# Fitting a minibinder to a bacterial cupin

The target is a bacterial cupin domain-containing protein, possibly one domain of it: MEPTPQVTHHRWNDMPVDQLSDTIGRRLITGQDMMLAHVYLKKGAIVPRHQHINEQITYILEGALRFHLGDDAGEEVIVRAGEVLCIPSNVWHQAEALEDTLDVDVFSPPRQDWLDGSDAYLRQK

The starting design is an 83-residue minibinder: GLSPEERERERQKREYERQFENEMRALEREMRARGMSEEAFAKYAAIIREQFYRYLYGNGIPTERQVELMMRAARRWLERALQ

Predicted complex (target, then binder):
Amino acid sequence: MEPTPQVTHHRWNDMPVDQLSDTIGRRLITGQDMMLAHVYLKKGAIVPRHQHINEQITYILEGALRFHLGDDAGEEVIVRAGEVLCIPSNVWHQAEALEDTLDVDVFSPPRQDWLDGSDAYLRQK
Amino acid sequence: GLSPEERERERQKREYERQFENEMRALEREMRARGMSEEAFAKYAAIIREQFYRYLYGNGIPTERQVELMMRAARRWLERALQ
Repeated sequence: MEPTPQVTHHRWNDMPVDQLSDTIGRRLITGQDMMLAHVYLKKGAIVPRHQHINEQITYILEGALRFHLGDDAGEEVIVRAGEVLCIPSNVWHQAEALEDTLDVDVFSPPRQDWLDGSDAYLRQK
Repeated sequence: GLSPEERERERQKREYERQFENEMRALEREMRARGMSEEAFAKYAAIIREQFYRYLYGNGIPTERQVELMMRAARRWLERALQ
């Protein structure tokens, strides 16, 4: 049985940062149908090429990300502060932070691999 | 042994697995009727199954709504492939 949805209020600064690697940190807020994330990338950080079923809307609040999109990674888009990129389900993508970046991502459905920590492609050791 | 709660979670996972596979069979029939080859469907289906089973057997049991959203996303992806 699904839990009853409740109104919740969150402040990003009250939440611990999950430090995924030396260059990438993240905070997550998850509803029933969607996930909202803050992703903190240092200049030069690489999000490796990947795909996922979740539809993604990326809104850059600070900095800039260079994306390479699609099956052959041939389409390049630089998404700067104030700009938005919509990535449909299972479109291959990778990103490089061109400067220190605050990236806001919305996913639907929520990223289960981010919730259970099985997102090895983002975690360095 | 499994606690009563653990047994119920296992039962729910199996129920969602059966539901998912029924929907995949229906989706295959539809996409094949619309011109997708058996080989093409199999390629997409393998990826969709991996994504679904990773979700189903992760640390939590998905809600019925989350399963529905995943199936809708899978259909949208297959629709793009038909174009």

The site consists mostly of target loops, with a helical stretch around Gln112 and Asp116. From the binder's second helix, Gln51 hydrogen-bonds to target Asn90 and Tyr55 rests on Gln112. Asn59, in the following loop, engages Asp116. On the third helix, Arg65 forms a salt bridge with target Asp33, Leu69 lies against Asp33 and Pro109, Ala73 against Ile53, and Trp77 against Asn90.

All structures and outcomes here come from a prediction model, and real binding may differ. Each variant is built on the incumbent, the best design so far, and compared with it.

## The Asn90 edge and the Ile53 patch

With aspartate in place of the binder's Gln51, the predicted association with the target deteriorates. Glutamine hydrogen-bonds to target Asn90, while the variant has no reliable placement. Aspartate is shorter and charged, so it may be unable to fill the same role. The starting design stays.

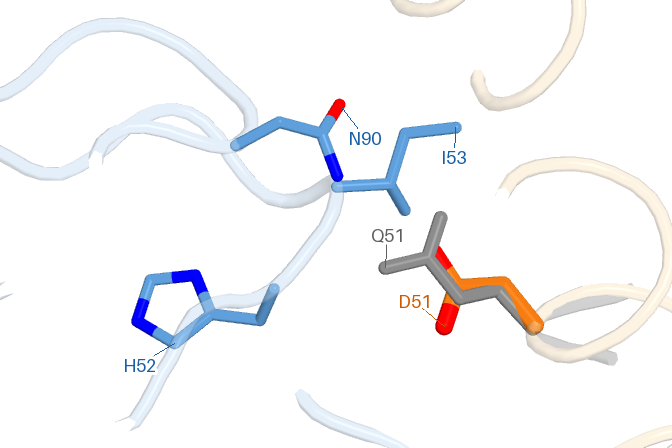
Aspartate in place of binder Gln51 near target His52, Ile53 and Asn90, with the old side chain gray, the new one orange and target residues blue. In every panel, a dashed line is a polar contact in that particular model; the text follows the consensus of the predictions, so the two can differ.

For the variant with lysine in place of Ala73, the computed strength of binding shrinks. Alanine sits against target Ile53, and with lysine the model cannot settle on a pose. A long, charged side chain is probably awkward on this greasy patch.

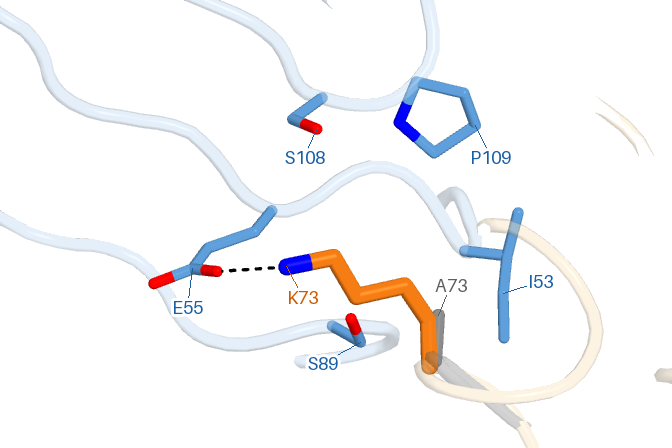
Lysine in place of binder Ala73, with target Ile53, Ser89 and Pro109.

## Helix 2 and the connecting loop

If I had to sum up the prediction for aspartate in place of Tyr55 plus methionine in place of Ile61, the word would be better. Aspartate rests on target Gln112 as tyrosine did, and methionine brushes Gln112 where isoleucine had no lasting contact.

Elsewhere, binder Gln51 gains contact with target His52 and a hydrogen bond to the Ile53 backbone, and the backbone of binder Asn59 bonds to Asp116, although Ala73 eases off Ile53. The binder may be seating differently, but neither mutation can take the credit alone. Both carry forward.

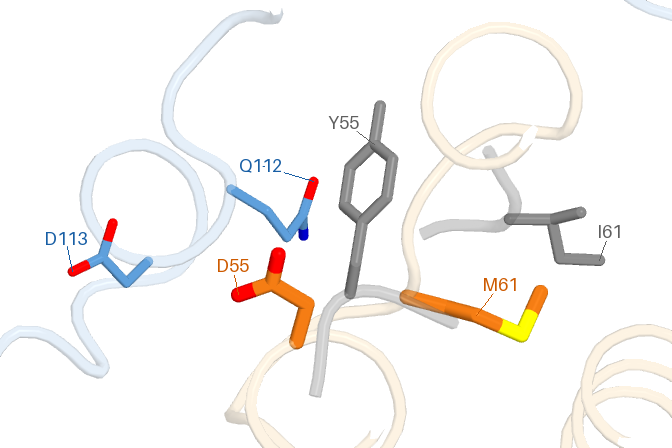
Aspartate in place of binder Tyr55 and methionine in place of Ile61, with target Gln112 and Asp113.

With leucine in place of Gln51 and aspartate in place of Glu64, the modelled association deteriorates sharply. In the incumbent, Gln51 bonds to target Ile53 and Asn90, and the Glu64 backbone to target Glu2. The variant has no trustworthy pose. Leucine's side chain cannot hydrogen-bond, a plausible cause, though the two mutations are not separated.

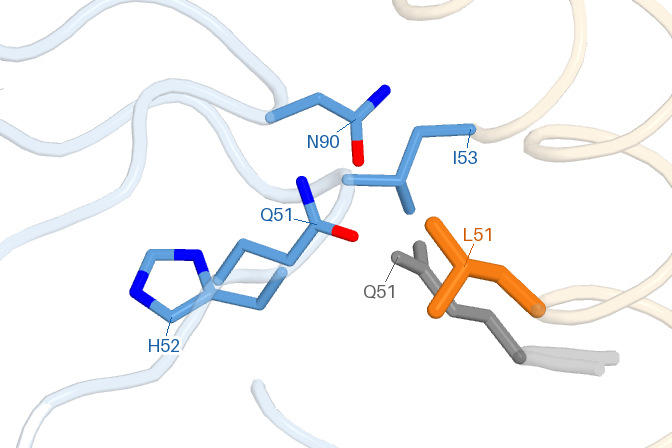
Leucine in place of binder Gln51, with target His52, Ile53 and Asn90.

For the variant with asparagine in place of Gly58 and leucine in place of Glu64, predicted binding weakens. Asparagine only grazes target Asp116, as glycine did, and now Ser118 too. Position 64 trades its backbone bond to Glu2 for a faint touch. Binder Gln51 picks up packing on Ile53 but loses His52 and Asn90, and the Asn59 backbone lets go of Asp116. Glycine permits unusual backbone angles, so the loop may need it, but either mutation could be responsible.

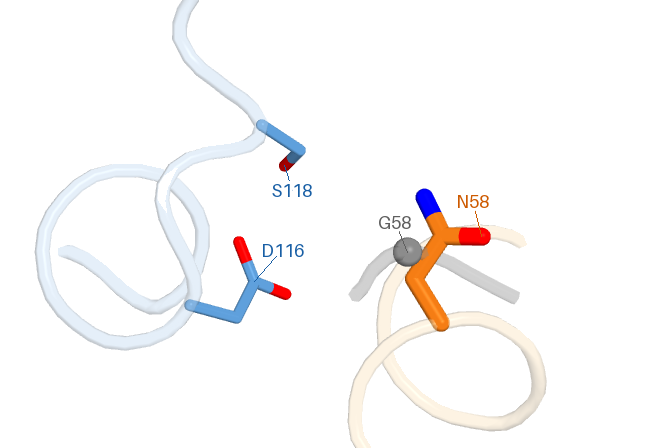
Asparagine in place of binder Gly58, with target Asp116 and Ser118.

## Along helix 3

My short verdict on aspartate in place of Ala73, as modelled, is much worse. The incumbent's alanine lightly touches target Ile53 and Pro109, and the variant cannot be placed with confidence. Pushing a carboxylate against these nonpolar residues would strip away its water with little in return.

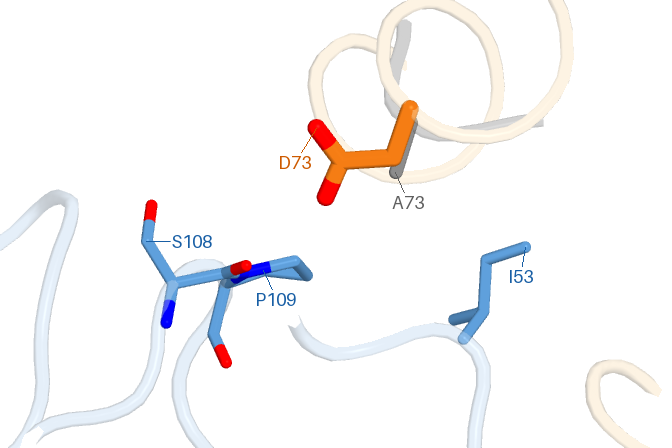
Aspartate in place of binder Ala73, laid onto the incumbent's pose beside target Ile53, Ser108 and Pro109.

With arginine in place of Gln51 and tryptophan in place of Gln66, the association is expected to deteriorate badly. The incumbent uses Gln51 at target His52, Ile53 and Asn90, and Gln66 for a hydrogen bond to Gln112. No dependable pose emerges after the change. Both replacements are bulkier, and this variant alone cannot say which matters.

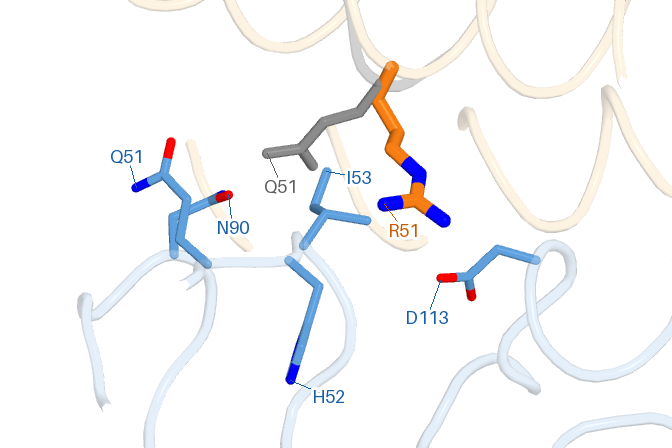
Arginine in place of binder Gln51, with target His52, Ile53, Asn90 and Asp113.

For the variant with arginine in place of Glu64 and lysine in place of Leu69, computed binding strength drops steeply. Before, the Glu64 backbone bonds to target Glu2 and Leu69 covers Asp33 and Pro109. Afterwards the pose is uncertain. Positive charges might look attractive near those acidic residues, but lysine is probably a poor substitute for leucine against a proline ring. The arginine could also be at fault.

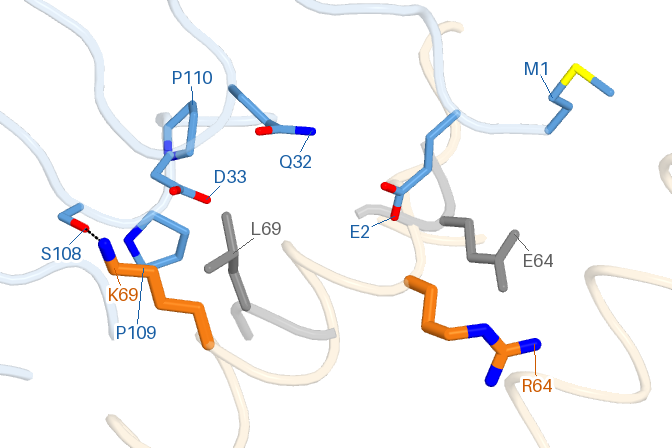
Lysine in place of binder Leu69 and arginine in place of Glu64, with target Glu2, Asp33 and Pro109.

In a word, the forecast for tryptophan in place of Gln66, on its own, is better. The contacts do not explain why. A hydrogen bond to target Gln112 becomes a glancing touch, the backbones of binder Glu64 and Arg65 lose their bonds to Glu2, and binder Asp55 comes close to the like-charged target Asp113. Trp66 joins the incumbent, and its success points to Arg51 as the likely problem in the earlier pairing.

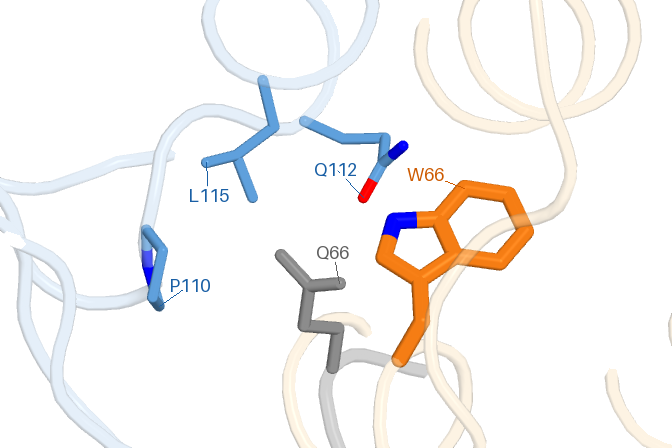
Tryptophan in place of binder Gln66, with target Pro110, Gln112 and Leu115.

## The Asp116 and Asn90 ends of the site

With arginine in place of Asn59, the predicted association falls off greatly. Asparagine hydrogen-bonds to the backbone of target Asp116 and Gly117 while nestling against Asp116 and Ser118. Arginine keeps the hydrogen bonds but packs only against Gly117, and binder Gln51 loses contact with His52. The compact fit of asparagine seems to matter beyond the bonds it makes.

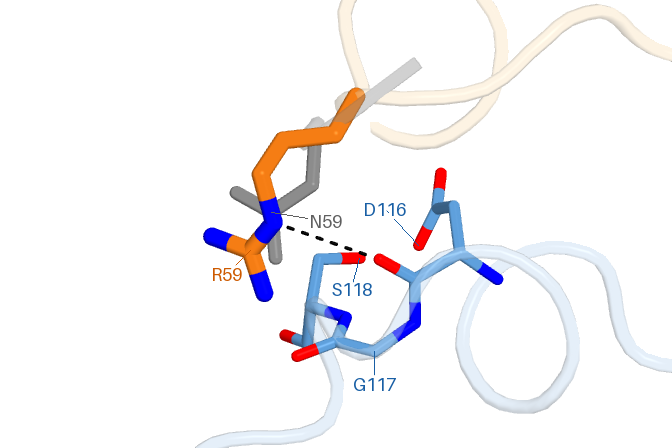
Arginine in place of binder Asn59, with target Asp116, Gly117 and Ser118.

For the variant with glutamine in place of Trp77, the expected strength of binding shrinks. The tryptophan spreads across target Ile53, Ser89 and Asn90. Glutamine touches only Asn90, adding a hydrogen bond to it. That bond apparently does not repay the loss of the ring's broad cover.

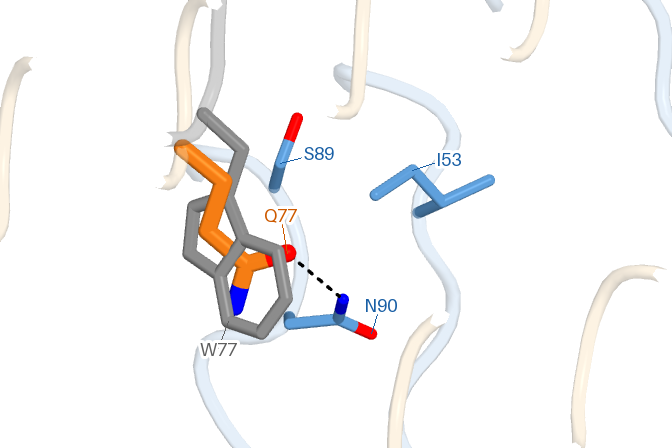
Glutamine in place of binder Trp77, with target Ile53, Ser89 and Asn90.

Summed up briefly, glutamate in place of Gln51 with serine in place of Asn59 is predicted to be far worse. Glutamate keeps glutamine's contacts and adds packing on target Ile53. Serine still bonds to the Asp116 backbone, but gives up the rest of asparagine's hold on Asp116, Gly117 and Ser118. The visible losses are at position 59, though glutamate's charge may cost something too.

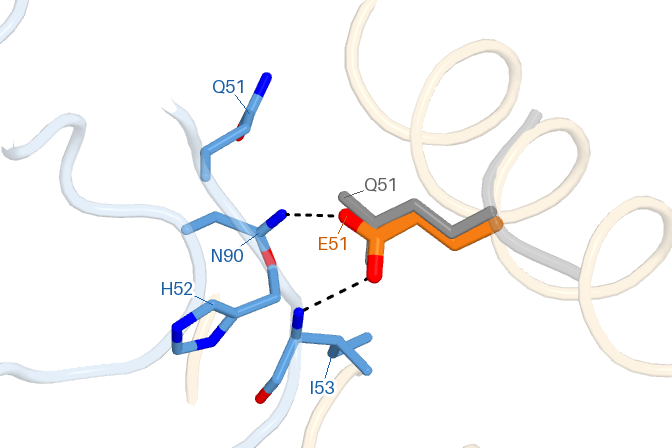
Glutamate in place of binder Gln51, with target His52, Ile53 and Asn90.

## Around Ile53

With tyrosine in place of Met70, the computed association deteriorates. Both side chains lie against target Ile53, but in the variant binder Asn59 loses its bond to Gly117 and its contact with Ser118. The rigid ring may shift the binder where flexible methionine adapts.

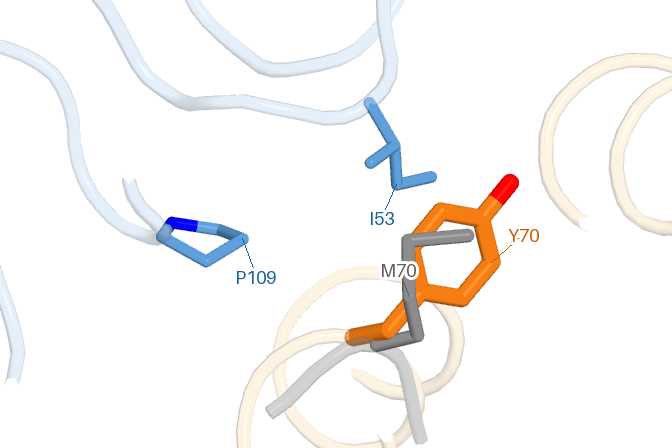
Tyrosine in place of binder Met70, with target Ile53 and Pro109.

For the variant with valine in place of Ala73, modelled binding gets weaker. Valine meets target Ile53 and Pro109 just as alanine does, while binder Gln51 leans onto Ile53 and switches its hydrogen bond from Asn90 to Asn54. Since even this modest, nonpolar enlargement loses, as lysine and aspartate did, space here is probably tight. Valine is also less comfortable in a helix.

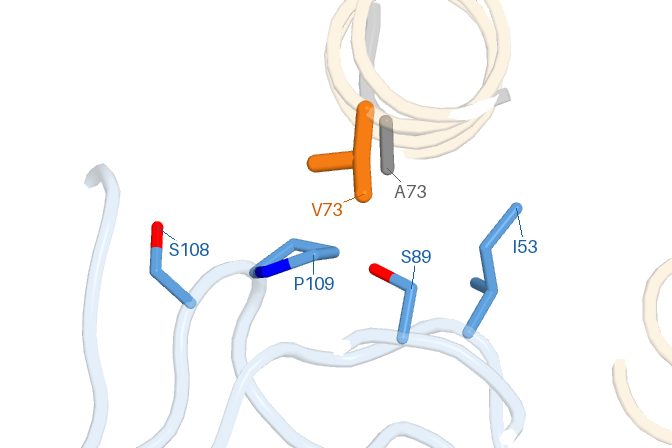
Valine in place of binder Ala73, with target Ile53, Ser89 and Pro109.

My one-word reading of the prediction for glutamate in place of Gln51, by itself, is worse. It again keeps the contacts with target His52, Ile53 and Asn90 and adds packing on Ile53, while binder Asn59 slips from Gly117 and Ser118. A neutral amide, able to both donate and accept hydrogen bonds, seems to suit this spot best. The loss is smaller than with Ser59 included, suggesting that serine did harm of its own.

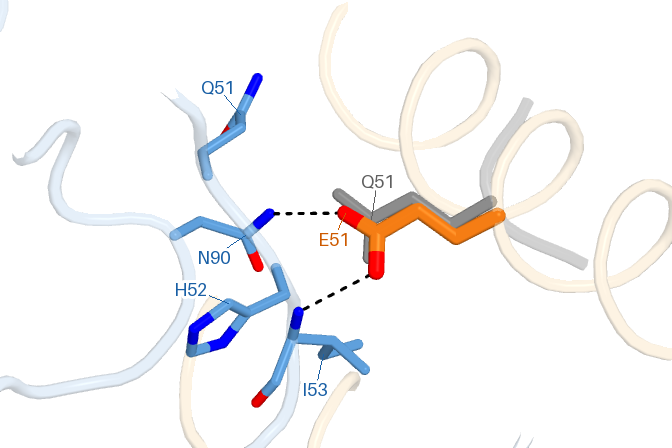
Glutamate in place of binder Gln51 as a single mutation, with target His52, Ile53 and Asn90.

With lysine in place of Arg54, the association is predicted to improve. Neither side chain holds a steady contact with the target, so any effect is presumably indirect. Binder Gln51 gains packing on Ile53 and moves its bond from Asn90 to Asn54, but the same shift accompanied the unsuccessful Val73, so it hardly explains the gain. Lys54 is kept.

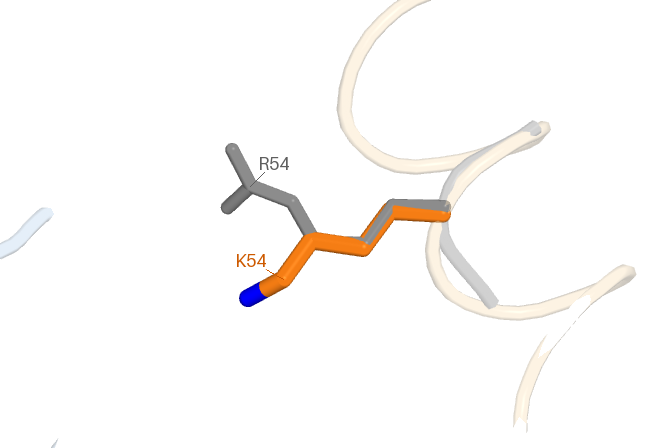
Lysine in place of binder Arg54, with no target residue close enough to be drawn.

## What the target wants

The best design carries Lys54, Asp55, Met61 and Trp66, has a confidently modelled interface, and is predicted to bind far better than the start: GLSPEERERERQKREYERQFENEMRALEREMRARGMSEEAFAKYAAIIREQFYKDLYGNGMPTERWVELMMRAARRWLERALQ

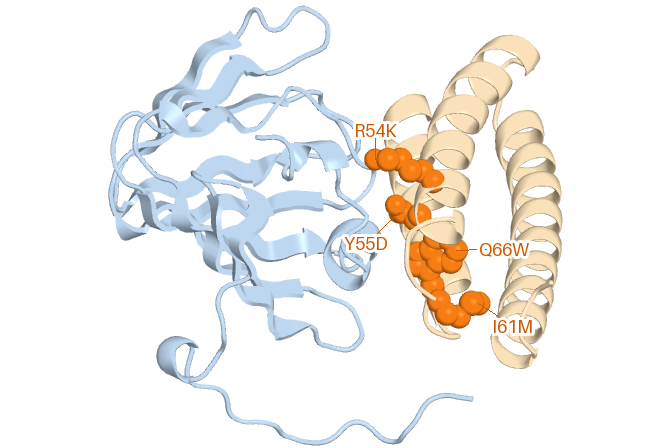
The final complex, with the target pale blue, the binder pale orange and the side chains that differ from the start as orange spheres.

The predictions favor neutral amides at two binder positions: Gln51 against target His52, Ile53 and Asn54, and Asn59 against Asp116, Gly117 and Ser118. Over target Ile53 and Pro109 they favor a fitted nonpolar surface, with small Ala73, flexible Met70 and probably Leu69. The broad ring of Trp77 is preferred over target Ser89 and Asn90. Binder Arg65 and Arg72 form salt bridges with Asp33 in the final model, though neither is tested by mutation.

The models disfavor charge at position 51, charge or extra bulk at 73, a longer or shorter side chain at 59, and trading Trp77's coverage for a hydrogen bond. The computed gains come from mutations at the margins, near target Gln112 or out of contact altogether, with the central side chains left in place.